Biochemist: The target is the Immunity protein 35 domain-containing protein from Duganella.

Target sequence: MIFSAAKKIAECWISVATDGQAVLDREKVVALPYGWVFFYNAPEFIADRTKIEFSLLGNVPILIERVNGELRVLGPRHEERLRELELELPEARLRMMPELPSW

Starting binder: SDEAREVLEEAEREIARIIRRGQGGGDLEEVLRRIIRALRRYIRIGPDPEYRELAREVLREAEEFLESGEARDPFKFRDFLRELYRRFDELLQ

Predicted structure:
Amino acid sequence: MIFSAAKKIAECWISVATDGQAVLDREKVVALPYGWVFFYNAPEFIADRTKIEFSLLGNVPILIERVNGELRVLGPRHEERLRELELELPEARLRMMPELPSW
Amino acid sequence: SDEAREVLEEAEREIARIIRRGQGGGDLEEVLRRIIRALRRYIRIGPDPEYRELAREVLREAEEFLESGEARDPFKFRDFLRELYRRFDELLQ
Repeated sequence: MIFSAAKKIAECWISVATDGQAVLDREKVVALPYGWVFFYNAPEFIADRTKIEFSLLGNVPILIERVNGELRVLGPRHEERLRELELELPEARLRMMPELPSW
Repeated sequence: SDEAREVLEEAEREIARIIRRGQGGGDLEEVLRRIIRALRRYIRIGPDPEYRELAREVLREAEEFLESGEARDPFKFRDFLRELYRRFDELLQ
């Protein structure tokens, strides 16, 4: 799948999961050979990081996998979860050129 | 969590600004009230049930910390913030 499709999946999940209160954090998208990691928070906090009272401080990022479109909620230690997933993925997926976000 | 880390780091920066400007403990308590509002918001609409439960526990502690006047001490406040981050970071260990 391409980035624009993954973005739509992520936006839909974020809207449902947060009752419409959060949006994608466009500055924090991580492009990987096998997919994209999306972060999200309140629009007020994304617009002004000093407005800490608006932060959804317990949010955990999601991964959308490139080949199969699978959505994974990564948990609080997302980098560790990604390393664990990479041990299970075929080498061919790990060697793919990442698709950078386009907005 | 990355979001908890961002809140902690900004709160510590605000505490440092308050001290540098010679502002008083009431301004420190307002930083804590903003954190309390963030905790209440996460309890209401946060997507992760384990983090919602942790937020309820931390909220009770934050309200006690405010009522005791301890947040007026920047060293105690920084200790509270670091413990908050540790708890949000370690929840799923």

Structural biologist: The structures, and every verdict on whether a change helps or harms binding, are computed rather than measured.

Biochemist: What happens when the binder gets E to G at position 10 and Y to K at position 51?

Structural biologist: Predicted binding is far weaker. Originally, E10 in helix 1 rests against the target's T50 and I52, and Y51 in helix 3 covers the target's G58, V60 and P76. The mutant cannot be placed reliably, perhaps because both patches lose their packing.

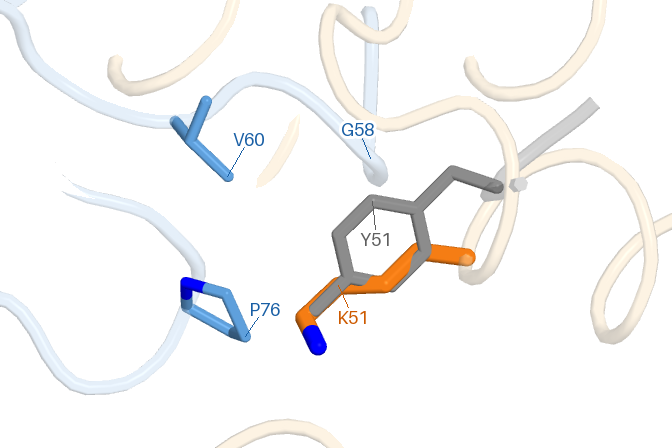
Y to K at position 51, overlaid on the earlier pose, with the old side chain gray, the new one orange and target residues G58, V60 and P76 blue. In every panel, a dashed line is a polar contact in that particular model; some don't hold up in repeat predictions, and the text doesn't count them.

Biochemist: How about S to M at position 1, D to S at position 2, E to S at position 3 and Y to T at position 42?

Structural biologist: This mutant scores above the start and becomes the best design so far. Where E3 lay against the target's L57 and N59, S3 hydrogen-bonds to N59 and the L56 backbone. Position 42 shifts its hydrogen bond from the target's G58 backbone to that of L57. Small hydroxyl side chains may suit this loop, though no change is isolated.

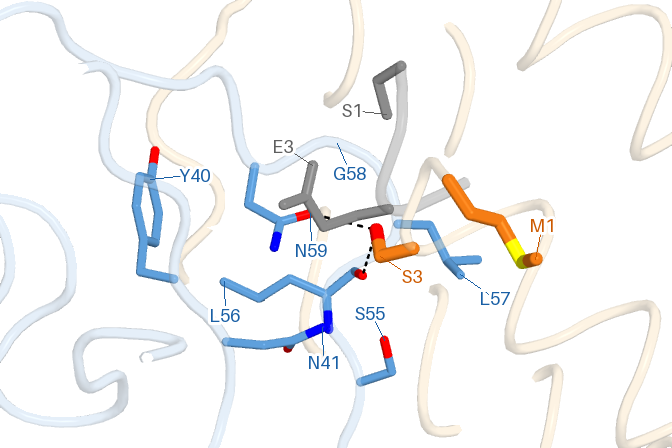
E to S at position 3 and S to M at position 1, with target residues Y40, N41 and S55 through N59.

Biochemist: And S to E at position 3, with F to Q at position 88?

Structural biologist: It is expected to be a weaker binder than the best design so far. E3 reaches the target's K28 and N41 but gives up serine's hydrogen bonds to L56 and N59. Q88 loses phenylalanine's hydrophobic contact with the target's L57. Either loss could matter.

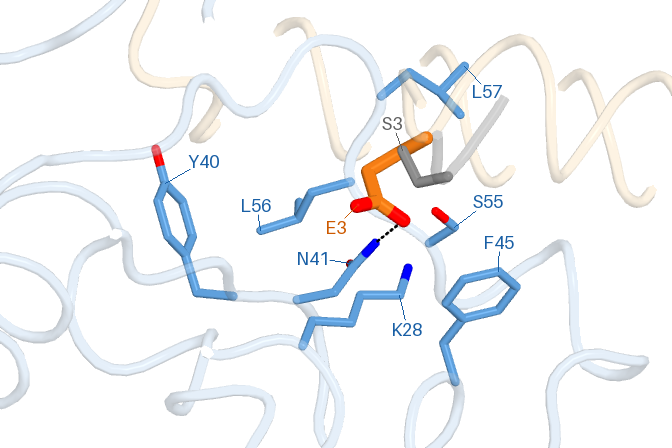
S to E at position 3, with target residues including K28, N41 and L56.

Biochemist: What do R to Y at position 34 and E to D at position 50 do?

Structural biologist: They weaken predicted binding. R34, in helix 2, forms a salt bridge with the target's E53 and a hydrogen bond to its T50 backbone. Tyrosine keeps the packing but neither polar link, which probably matters more than shortening the binder's peripheral E50.

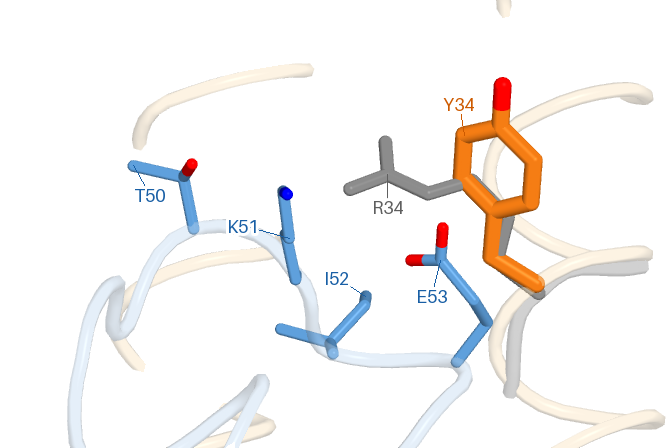
R to Y at position 34, with target residues T50 through E53.

Biochemist: Take S to Q at position 2, R to Q at position 34, R to E at position 41 and I to L at position 45.

Structural biologist: That scores far below the best design so far, with no dependable binding pose. Beforehand, R34 engages the target's E53, R41 its F54, and I45 its Q21 and L56. Removing two positive charges and adding a negative one near the acidic E53 is a plausible cause.

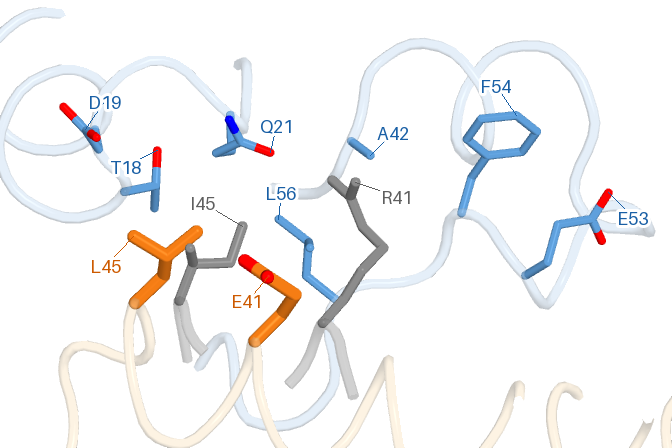
I to L at position 45 and R to E at position 41, with target residues including Q21, E53, F54 and L56.

Biochemist: What about V to Y at position 7 and L to V at position 91?

Structural biologist: Predicted binding is weaker. V7 nestles among the target's hydrophobic F45, I52 and L57. Tyrosine gains a hydrogen bond to the I52 backbone but leaves F45, suggesting it fits the site less well. Position 91 loses only glancing contact.

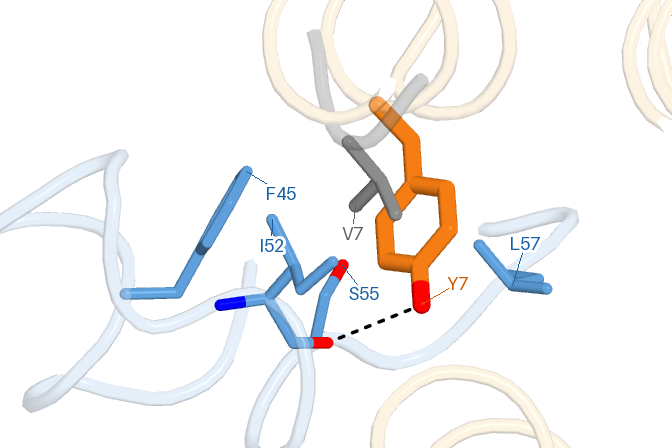
V to Y at position 7, with target residues F45, I52, S55 and L57.

Biochemist: And A to G at position 11 with R to W at position 37?

Structural biologist: This is expected to be a much weaker binder. Local contacts hardly explain it: A11 only grazes the target's I52, and W37 meets the target's E53 as arginine does. Glycine might loosen helix 1, where V7 loses the target's F45.

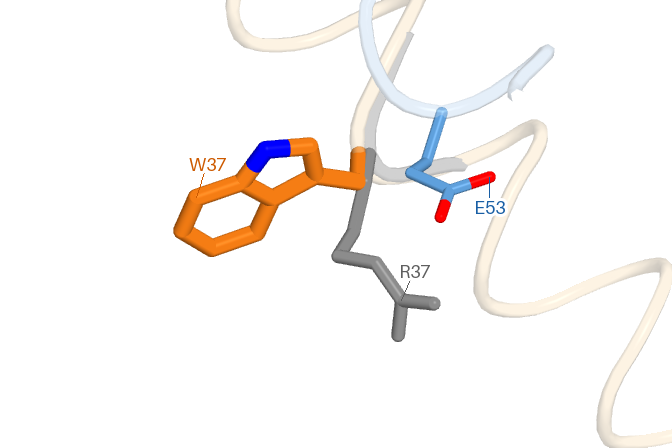
R to W at position 37, with target residue E53.

Biochemist: Consider R to S at position 37, L to W at position 39, R to H at position 41 and Y to I at position 51.

Structural biologist: Predicted binding is far weaker, and no trustworthy complex emerges. The original residues touch the target's E53, L57, F54 and the patch around V60, respectively. With so much disturbed, I cannot single out a cause.

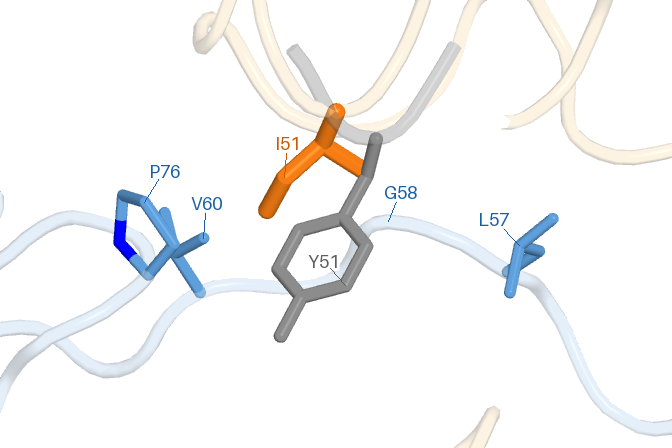
Y to I at position 51, with target residues L57, G58, V60 and P76.

Biochemist: What follows from E to W at position 6, R to K at position 37, R to H at position 41 and L to F at position 91?

Structural biologist: The mutant scores below the best design so far. W6 still touches the target's F45 but cannot make glutamate's salt bridges to K28 and R49, a likely cost. H41 keeps the hydrogen bond to the target's F54 backbone while its packing moves to L56. Contacts at positions 37 and 91 differ little.

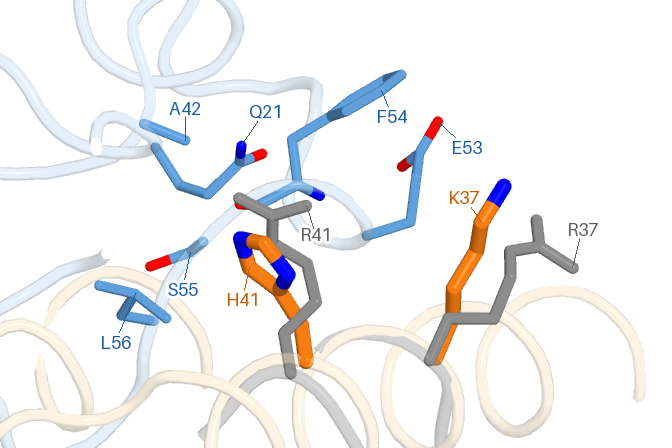
R to H at position 41 and R to K at position 37, with target residues including E53, F54 and L56.

Biochemist: How about P to T at position 47 and Y to F at position 85?

Structural biologist: Predicted binding is stronger, so both changes carry forward. In its loop, P47 leans on the target's Y40; threonine adds a hydrogen bond to it and reaches the target's W13. F85 settles against the target's L57, where tyrosine had no lasting contact, perhaps because the ring suits that greasy spot better without a hydroxyl. Either change could be responsible.

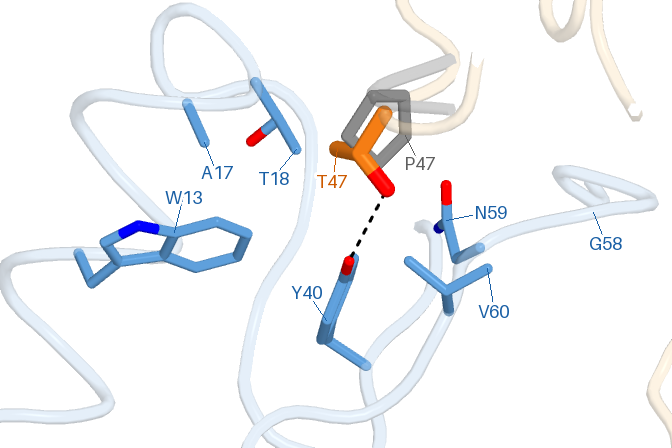
P to T at position 47, with target residues including W13, A17 and Y40.

Biochemist: And A to I at position 38 with T to A at position 42?

Structural biologist: That scores far below the new best design so far. A38 sits against the target's E53 and L57, and isoleucine also reaches its I52. However, A42 loses the hydrogen bond to the target's L57 backbone, and binder V7 parts from the target's F45 and L57. Extra bulk may wedge the surfaces apart.

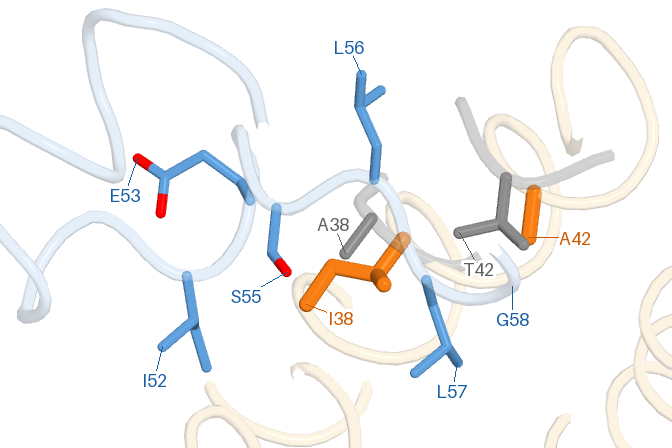
A to I at position 38 and T to A at position 42, with target residues including I52, E53 and L57.

Biochemist: Take M to W at position 1, V to R at position 7, R to K at position 37 and R to H at position 41.

Structural biologist: A much weaker binder is expected, and its placement is uncertain. Putting charged arginine among the target's F45, I52 and L57 looks costly, although the other changes could disturb contacts with its K28, E53 and F54.

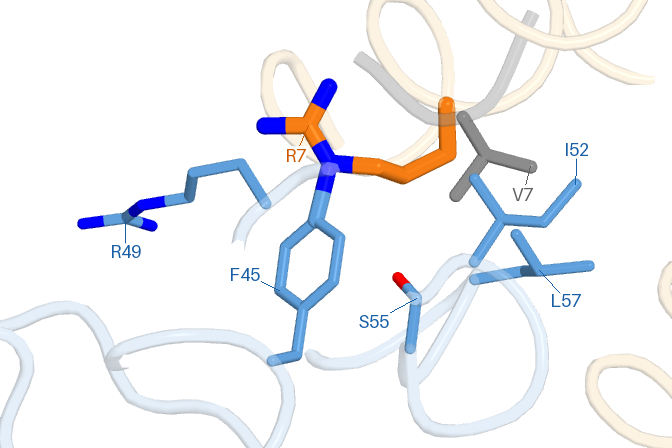
V to R at position 7, with target residues including F45, I52 and L57.

Biochemist: What about A to V at position 38 and E to Q at position 50?

Structural biologist: Predicted binding is far weaker. V38 keeps alanine's partners, but binder V7 loses the target's I52 and binder L39 loses its L57, again suggesting crowding. Q50 also gives up a salt bridge to the target's R77.

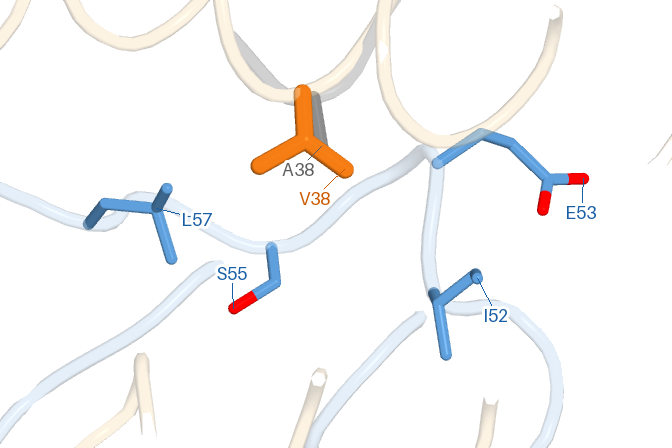
A to V at position 38, with target residues I52, E53, S55 and L57.

Biochemist: Consider I to V at position 35, A to P at position 38, T to A at position 47 and L to V at position 91.

Structural biologist: It scores far below the best design so far. P38 still meets the target's E53 and L57, but proline may distort helix 2. A47 loses threonine's hold on the target's W13 and Y40. Positions 35 and 91 have little contact to lose.

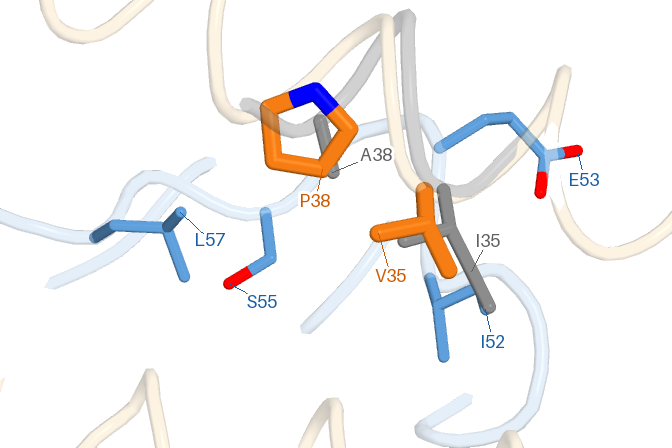
A to P at position 38 and I to V at position 35, with target residues I52, E53, S55 and L57.

Biochemist: What do I to N at position 45 and L to S at position 92 do?

Structural biologist: The mutant is expected to be a stronger binder and becomes the best design so far. N45 keeps the target's Q21 but leaves its L56, S92 remains peripheral, and binder T47 gains the target's A17. Polar residues may suit these edges, but the contacts offer no clear explanation.

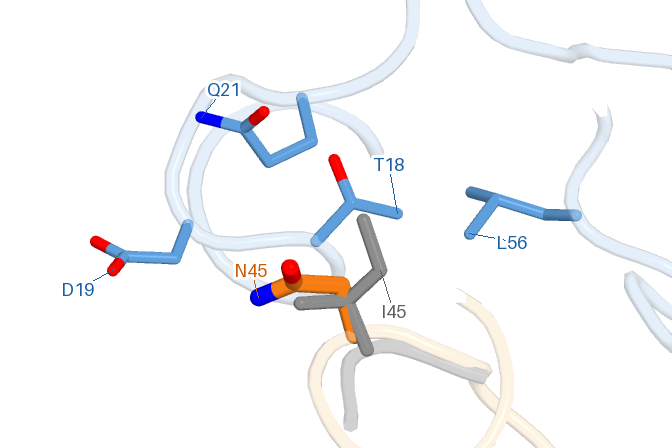
I to N at position 45, with target residues T18, D19, Q21 and L56.

Biochemist: How about V to L at position 7, R to E at position 34, E to Q at position 50 and Q to H at position 93?

Structural biologist: Predicted binding is weaker. E34 puts a negative charge beside the target's E53, replacing a salt bridge with probable repulsion, and L7 misses the target's F45. Positions 50 and 93 only skim the target, before and after.

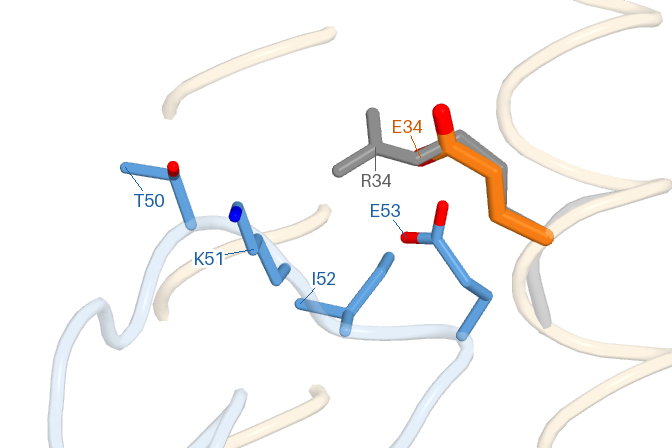
R to E at position 34, with target residues T50 through E53.

Biochemist: And V to A at position 7, E to I at position 10, A to G at position 38 and F to L at position 88?

Structural biologist: This scores far below the best design so far. I10 adds contact with the target's F45, but the smaller residues at 7, 38 and 88 all withdraw from the target's L57, probably leaving it poorly buried.

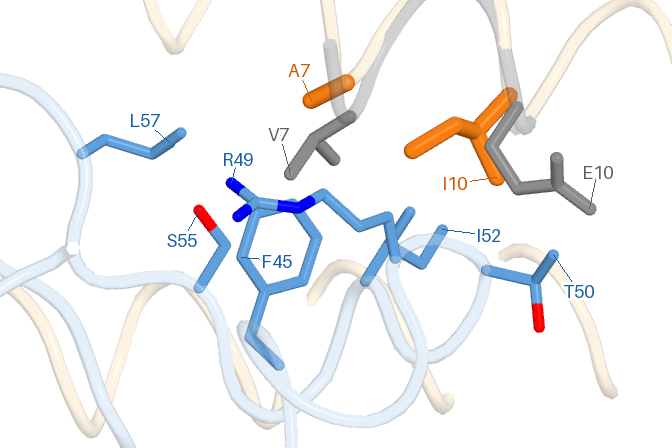
E to I at position 10 and V to A at position 7, with target residues including F45, I52 and L57.

Biochemist: Which design is best overall?

Structural biologist: The one that gains N45 and S92, on top of M1, S2, S3, T42, T47 and F85. Its predicted binding is far stronger than the start's, and its interface is modelled with confidence.

Its sequence: MSSAREVLEEAEREIARIIRRGQGGGDLEEVLRRIIRALRRTIRNGTDPEYRELAREVLREAEEFLESGEARDPFKFRDFLRELFRRFDELSQ

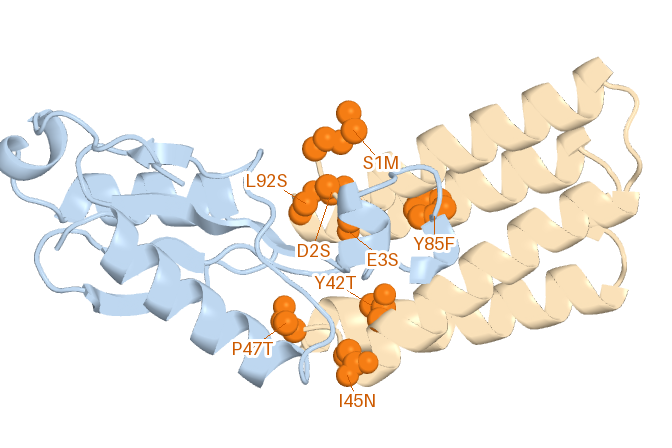
The final complex, with the target pale blue, the binder pale orange and side chains that differ from the start as orange spheres.

Biochemist: So what does this target want from a binder?

Structural biologist: Because changes come in groups, each position's role is an inference. The predictions favor close hydrophobic packing around the target's L57, supplied by binder V7, A38, L39, F85 and F88, with V7 also meeting the target's F45 and I52. Size seems important: every mutant replacing V7 or A38, with something larger or smaller, scores lower.

Around that center, they favor an acidic residue at position 6 for the target's K28 and R49, and arginines at 34, 37 and 41 along its E53 and F54. Small hydroxyl side chains fit at 3 and 42, bonding to the target's L56 and L57 backbone, and at 47, bonding to its Y40. Tyrosine at 51 covers the target's V60 and P76, while binder positions 45 and 92 can be polar.

They disfavor charge or bulk at position 7, branched residues, proline or glycine at 38, negative charge near the target's E53, and loss of the aromatic rings at binder positions 51 and 88.